Scientist: An arginine sits midway along a strand of the target, TonB from Gammaproteobacteria, between both binding loops that a nanobody presents to it, CDR2 and CDR3.

The target is: MKNNNTAPARTAPSTSTAAAKPTVTAPSGPRAISRVQPSYPARAQALRIEGTVRVKFDVSPDGRIDNLQILSAQPANMFEREVKSAMRRWRYEQGRPGTGVTMTIKFRLNGVEIN

The starting nanobody is: QVQLQESGGGLVQAGGSLRLSCAASGSTSNINIMGWYRQAPGKEREFVAGIARNRFISYADSVKGRFTISRDNAKNTVYLQMNSLKPEDTAVYYCAVALGTNGNTIIIDERNFNYWGQGTQVTVSS

Predicted structure:
Amino acid sequence: MKNNNTAPARTAPSTSTAAAKPTVTAPSGPRAISRVQPSYPARAQALRIEGTVRVKFDVSPDGRIDNLQILSAQPANMFEREVKSAMRRWRYEQGRPGTGVTMTIKFRLNGVEIN
Amino acid sequence: QVQLQESGGGLVQAGGSLRLSCAASGSTSNINIMGWYRQAPGKEREFVAGIARNRFISYADSVKGRFTISRDNAKNTVYLQMNSLKPEDTAVYYCAVALGTNGNTIIIDERNFNYWGQGTQVTVSS
Repeated sequence: MKNNNTAPARTAPSTSTAAAKPTVTAPSGPRAISRVQPSYPARAQALRIEGTVRVKFDVSPDGRIDNLQILSAQPANMFEREVKSAMRRWRYEQGRPGTGVTMTIKFRLNGVEIN
Repeated sequence: QVQLQESGGGLVQAGGSLRLSCAASGSTSNINIMGWYRQAPGKEREFVAGIARNRFISYADSVKGRFTISRDNAKNTVYLQMNSLKPEDTAVYYCAVALGTNGNTIIIDERNFNYWGQGTQVTVSS
């Protein structure tokens, strides 16, 4: 396997913004580098329980998640621990902090989805 | 070695829909993640969506709720259903694959994708 077939050369680093605002972050905020899949809880899997967890968090300048809050969970007390455990291992691009990022994690028996 | 062939791009009016496809061929047994990136003129290439063999899925914030990624492991094909398209979605869309063992991590950094398609143009007119 050859490793020289990488992504096409990136364009110059110029964002063409004529007036970068002092506080402007990149479009759509922080950029994730990797997201570890939350494990399906053994009890939920055995009982074939599916669920949804909504979260809110910040991304620090060092690319880690801060201030993680569970906004809602259905069912309650089933998936939250695994969501928190996985999200501690998520990594974002350094230098692109953001606040108030929200996401929905859906636990389906055929796969986990993050929106 | 893996070859990727994209299809389904084109011109569509705002609010419309397109479905992109990308078929992988060659040495496909070690493909774990299939995904889509896009690059608009004068902008950096950005992640759009990725799906692992075990169907772990991740979306970029700018497309969540509007785009749906799926894959057919038997055909080694990834799809991107794009609904409610906006002029801001105009870009060249690239299919990409990452090799590896089954992992619970979707690696979104473009440097970790081993193979890339040639790109397909999507243009959304107002």

Colleague: That is target Arg35, numbering each chain sequentially rather than by an antibody scheme. Binder CDR3 pairs backbone to backbone with its strand, while CDR2 pairs with another, at target Val112 and Ile114. All structures and binding effects here are computed, not measured.

Scientist: The starting nanobody is our incumbent, the best design so far. Does editing it with Y59M and I106P hurt binding?

Colleague: Yes, severely, the prediction says, and no reliable pose emerges. In the incumbent, binder Tyr59 lies against target Glu113 and Asn115, and binder Ile106 shares a backbone hydrogen bond with target Arg35. Proline lacks an amide hydrogen and could disrupt that pairing, though neither edit is tested alone.

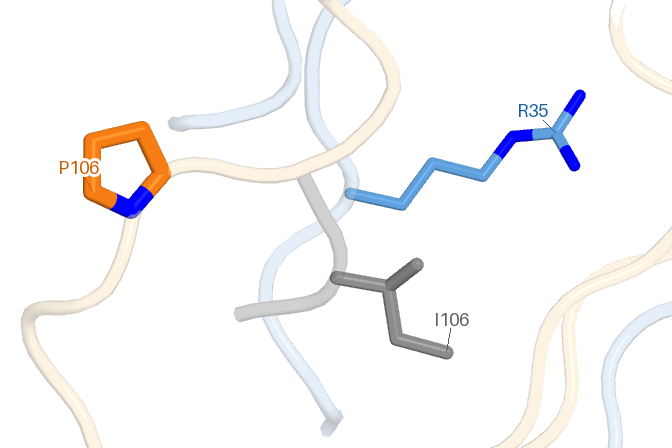
I106P beside target Arg35, with the old side chain gray, the new one orange and target residues blue. Dashes in these pictures mark polar contacts in a single prediction; the text counts only contacts that most of the models share.

Scientist: What is the net effect of R55Y, N104S and T105S?

Colleague: A large predicted loss, with the docking uncertain. Binder Arg55 and Thr105 only graze the target, but binder Asn104 rests on target Gln37 and bonds to its backbone. Serine may offer less packing there, although the three edits cannot be separated.

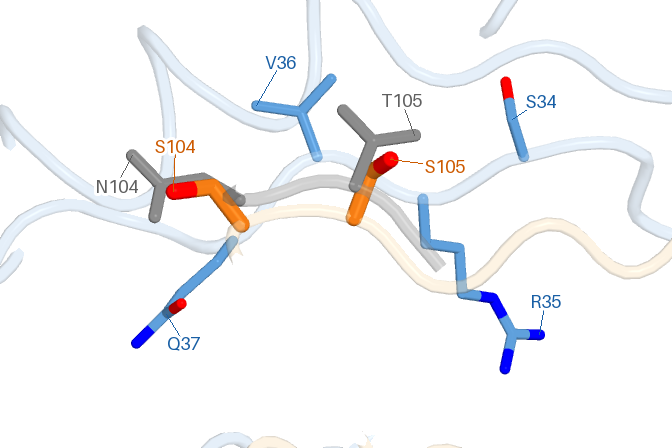
N104S and T105S by target Ser34, Arg35, Val36 and Gln37.

Scientist: How should F56Y, L99Y and Y115L affect complex formation?

Colleague: It is predicted to be strongly disfavoured, without a dependable pose. Binder Leu99 and Tyr115 contribute little contact, whereas binder Phe56 nestles among target Arg35 to Pro38, Val112 and Ile114. An added hydroxyl might fit poorly in that largely nonpolar patch.

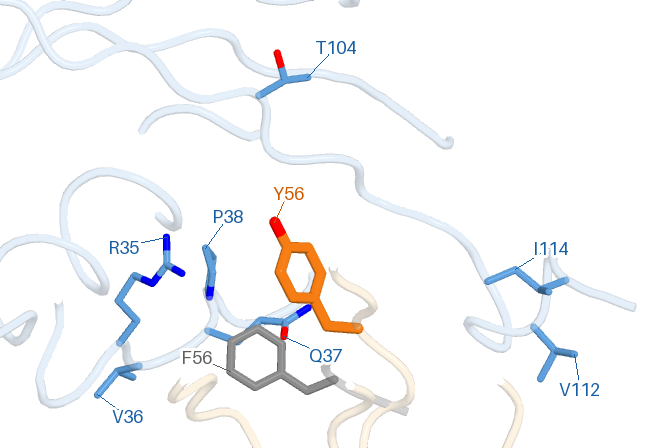
F56Y among target Arg35 to Pro38, Val112 and Ile114.

Scientist: Does D109A hurt binding?

Colleague: Yes, greatly: the modelled complex loses its defined pose. Binder Asp109 holds target Ile33 through a backbone bond that alanine could also make, so the contacts do not explain this.

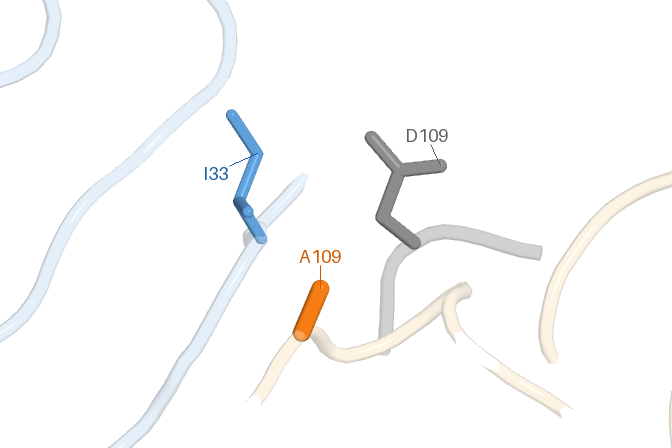
D109A beside target Ile33.

Scientist: What is the net result of S58D, I107M and D109G?

Colleague: A large computed loss, with no settled pose. Binder Ser58 hydrogen-bonds to target Arg35, and binder Ile107 brushes target Ile33 and Ser34. Aspartate might seem a natural partner for arginine, but any benefit is hidden here. Glycine at 109 could loosen the paired CDR3 backbone.

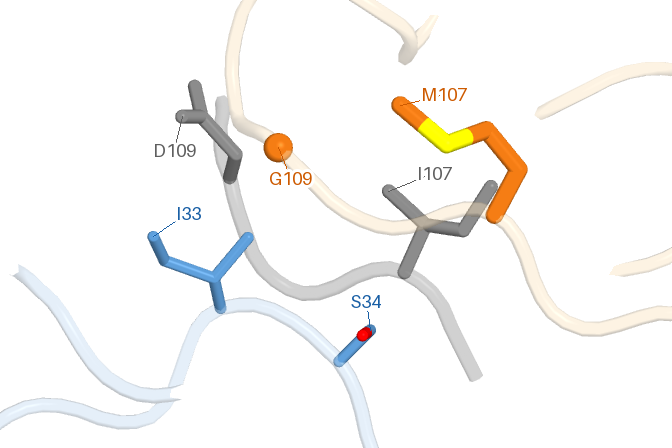
I107M and D109G near target Ile33 and Ser34.

Scientist: What do you predict for complex formation with F56I and E110D?

Colleague: It should be strongly disfavoured, and the binder cannot be placed reliably. Isoleucine replaces the flat ring that spans both target strands. Aspartate shortens binder Glu110, which forms a salt bridge with target Arg10. Either could matter.

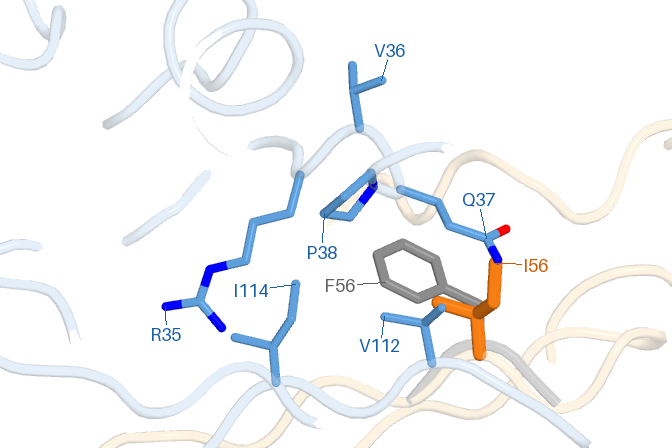
F56I among target Arg35 to Pro38, Val112 and Ile114.

Scientist: Do R55L and F56Y hurt binding?

Colleague: Yes, heavily by prediction, again without a trustworthy pose. Binder Arg55 only skims target Asn110 to Val112, so suspicion falls on Tyr56, now shared by two poor variants, though never isolated.

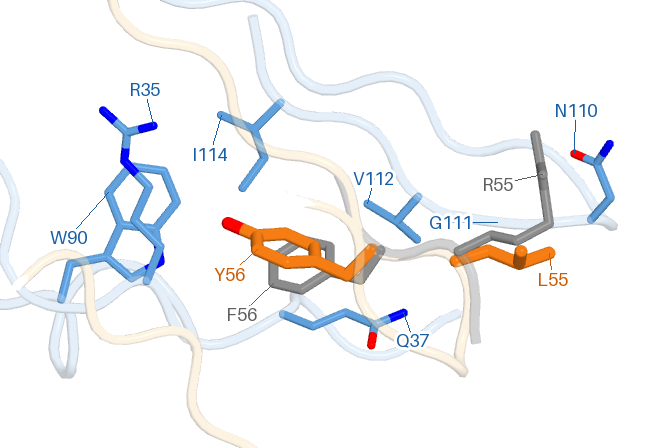
R55L and F56Y near target Arg35, Gln37, Val112 and Ile114.

Scientist: What is the net effect of D109E and Y115W?

Colleague: A clear predicted loss, though smaller, with the pose unresolved. Glutamate keeps the charge of binder Asp109, and binder Tyr115 hardly reaches target Met1 and Lys2. The contacts offer no obvious cause.

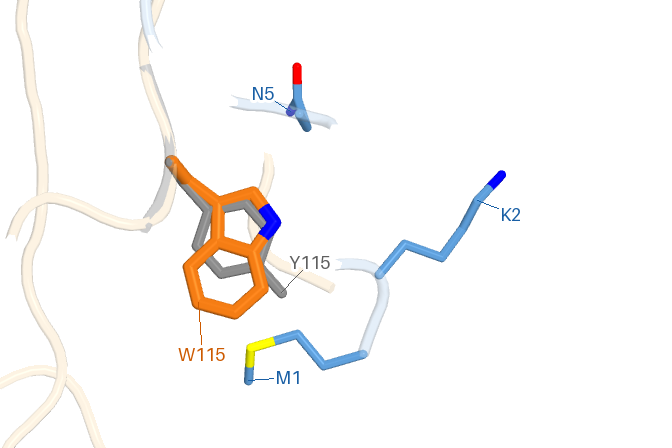
Y115W near target Met1, Lys2 and Asn5.

Scientist: How should I107V affect complex formation?

Colleague: It is predicted to be about unaffected, so the incumbent stays. The smaller valine still grazes target Ile33. The pose moves, and hydrogen bonding of binder Arg45 to target Pro8 disappears, as does the salt bridge from binder Glu110 to target Arg10. Those links appear dispensable.

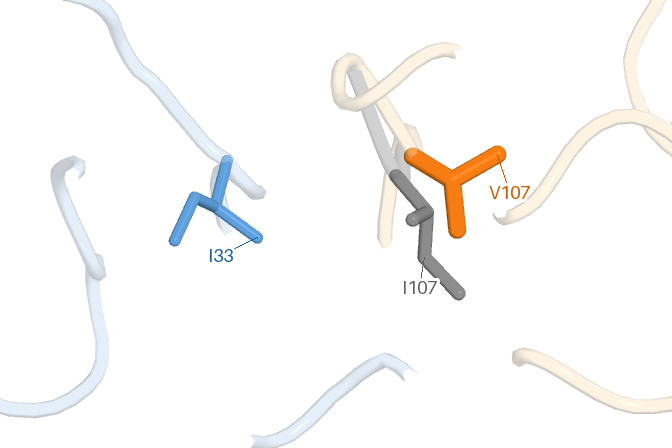
I107V beside target Ile33.

Scientist: Does I57R hurt binding?

Colleague: No, it is predicted to help, and this variant becomes the incumbent. Binder Arg57 keeps isoleucine's backbone bonds to target Val112 and Ile114 and its packing on target Glu113, while adding a salt bridge to that glutamate. This plausibly outweighs the nearby positive charge of target Arg108. Elsewhere, binder Asp109 gains packing on target Ile33, and binder Glu110 loses its salt bridge.

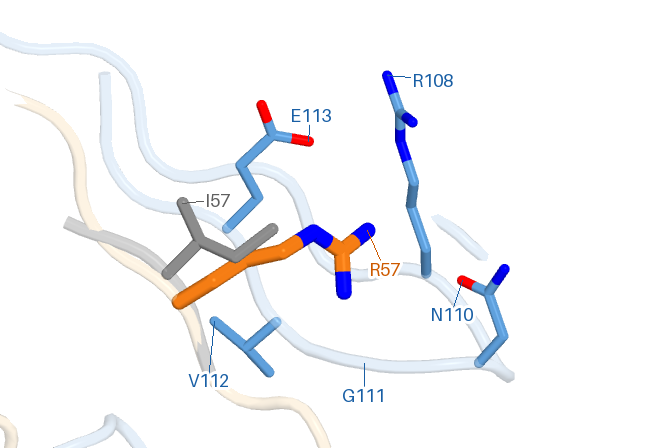
I57R with target Arg108, Val112 and Glu113.

Scientist: What is the net effect of adding I107V and N112L to that incumbent?

Colleague: A predicted gain, and both are carried forward. Binder Val107 brushes target Ile33 as isoleucine did, and binder Leu112 now just reaches it, where asparagine had no stable contact. A nonpolar neighbour may suit that isoleucine. But the pose shifts and binder Ile108 stops packing on it, so the cause is uncertain.

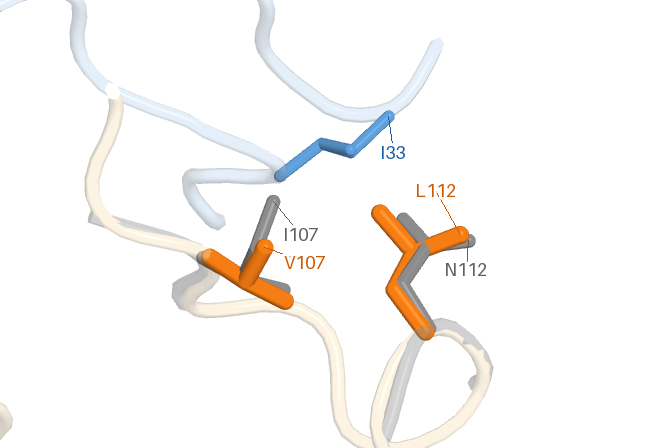
I107V and N112L around target Ile33.

Scientist: What happens to complex formation with R55K and F56L?

Colleague: It is predicted to be strongly disfavoured. Binder Lys55 is as peripheral as arginine. Binder Leu56 still meets target Gln37, Val112 and Ile114, but gives up target Val36 and Pro38. The smaller side chain probably underfills the patch, and new contacts from binder Glu44 and Ser58 do not compensate.

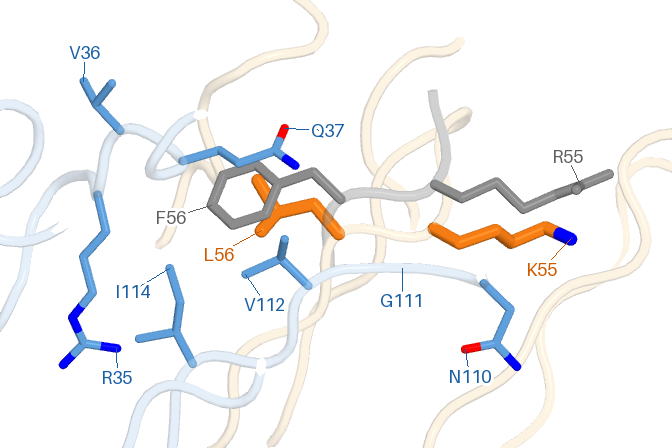
R55K and F56L near target Val36, Gln37, Val112 and Ile114.

Scientist: Do R55L, S58V and D109A hurt binding?

Colleague: No, modelled binding improves, and all three join the incumbent. Binder Val58 trades serine's hydrogen bond to target Arg35 for packing against that residue and target Ile114. Binder Ala109 keeps its hold on target Ile33 while removing a negative charge near target Glu93. Binder Leu55 stays marginal, and binder Arg57 loses its salt bridge.

Better packing and less repulsion are plausible causes, but no edit earns sole credit. D109A alone fares very poorly in the starting design, so its effect seems to depend on context.

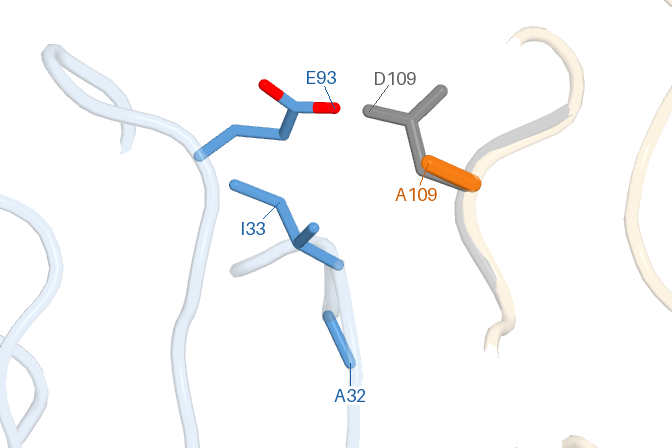
D109A with target Ala32, Ile33 and Glu93.

Scientist: What is the net effect of I106R?

Colleague: A large predicted loss, leaving no credible pose. Binder Ile106 pairs with the backbone of target Arg35. Arginine could do so too, but its length and positive charge may be unwelcome beside that residue.

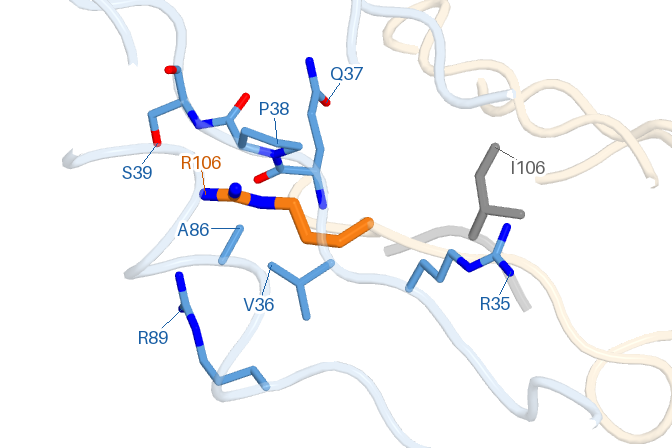
I106R near target Arg35, Gln37 and Arg89.

Scientist: How should Y59I and R111M affect complex formation?

Colleague: It is predicted to be strongly disfavoured. Binder Ile59 retains tyrosine's packing on target Glu113 and Asn115 and its backbone bond to target Ile114. Methionine, however, loses the salt bridge that binder Arg111 makes with target Glu93 in the incumbent. The pose shifts, and binder Val58 comes off target Arg35. The lost charge pair is a likely contributor, though not isolated.

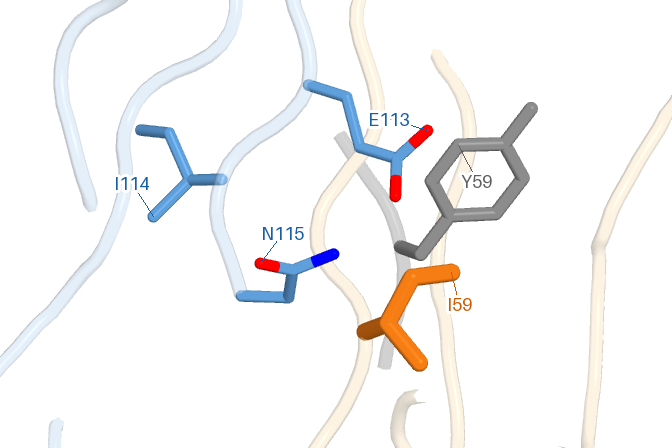
Y59I against target Glu113, Ile114 and Asn115.

Scientist: Do A98K and I106V hurt binding?

Colleague: No, predicted binding is essentially unchanged, and neither is kept. Binder position 98 makes no lasting contact either way, and binder Val106 preserves the backbone bond to target Arg35. Like isoleucine, valine is beta-branched and suits a strand.

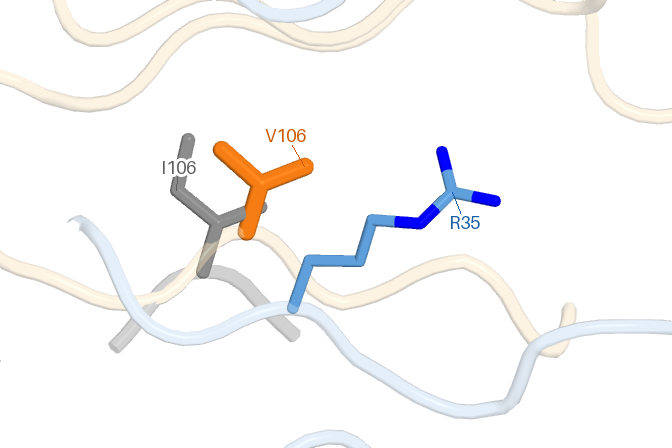
I106V beside target Arg35.

Scientist: What is the net effect of F56S, R57S and I108H?

Colleague: A large computed loss, with no convincing pose. The serines remove the ring of binder Phe56 and the long side chain of binder Arg57, which lies on target Glu113. Histidine is more polar than binder Ile108, which rests on target Ala32 and Arg35. Both loops probably lose packing.

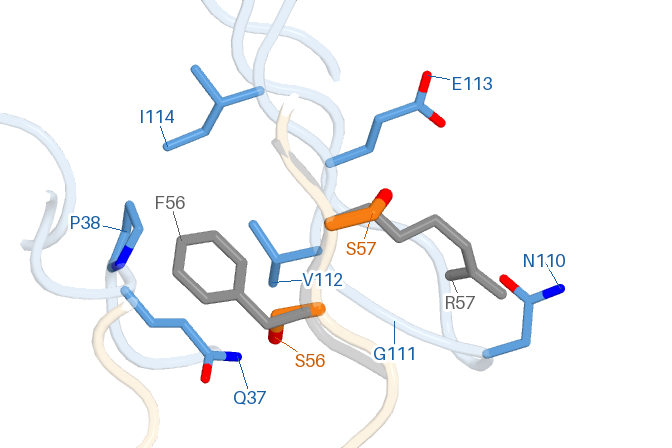
F56S and R57S near target Gln37, Pro38, Val112, Glu113 and Ile114.

Scientist: Which design comes out best overall?

Colleague: The one carrying R55L, I57R, S58V, I107V, D109A and N112L. It is predicted to bind far better than the start, with a confidently modelled interface.

Its sequence is: QVQLQESGGGLVQAGGSLRLSCAASGSTSNINIMGWYRQAPGKEREFVAGIARNLFRVYADSVKGRFTISRDNAKNTVYLQMNSLKPEDTAVYYCAVALGTNGNTIVIAERLFNYWGQGTQVTVSS

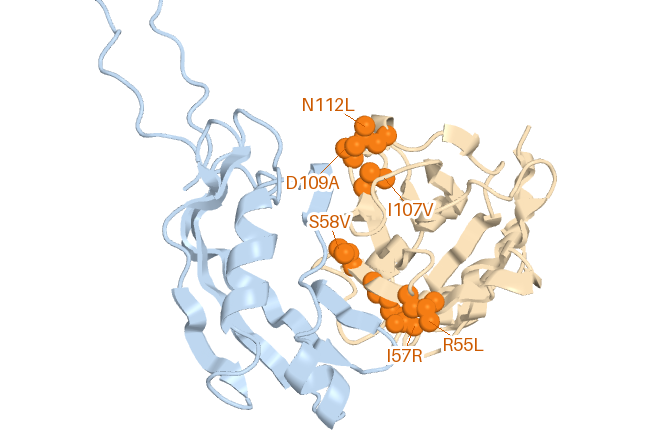
The final complex, with the target pale blue, the binder pale orange and side chains that differ from the start as orange spheres.

Scientist: So what does this target want from a binder?

Colleague: The predictions favour backbone pairing along two strands. Binder positions 104, 106, 108 and 109 follow target Gln37 to Ile33, while binder 57 and 59 pair with target Val112 and Ile114. Between the strands they favour phenylalanine at binder 56, since every replacement, always alongside other edits, fares much worse.

The best design adds compact nonpolar packing from binder Val58 and Ile108 against target Arg35. Binder 106 suits isoleucine or valine. Arginine is favoured at binder 57, beside target Glu113, although its salt bridge does not persist, and apparently at binder 111, opposite target Glu93.

The predictions argue against proline or arginine at binder 106, against shrinking the ring at 56 or adding a hydroxyl to it, and against assuming that an edit such as D109A behaves alike in every background.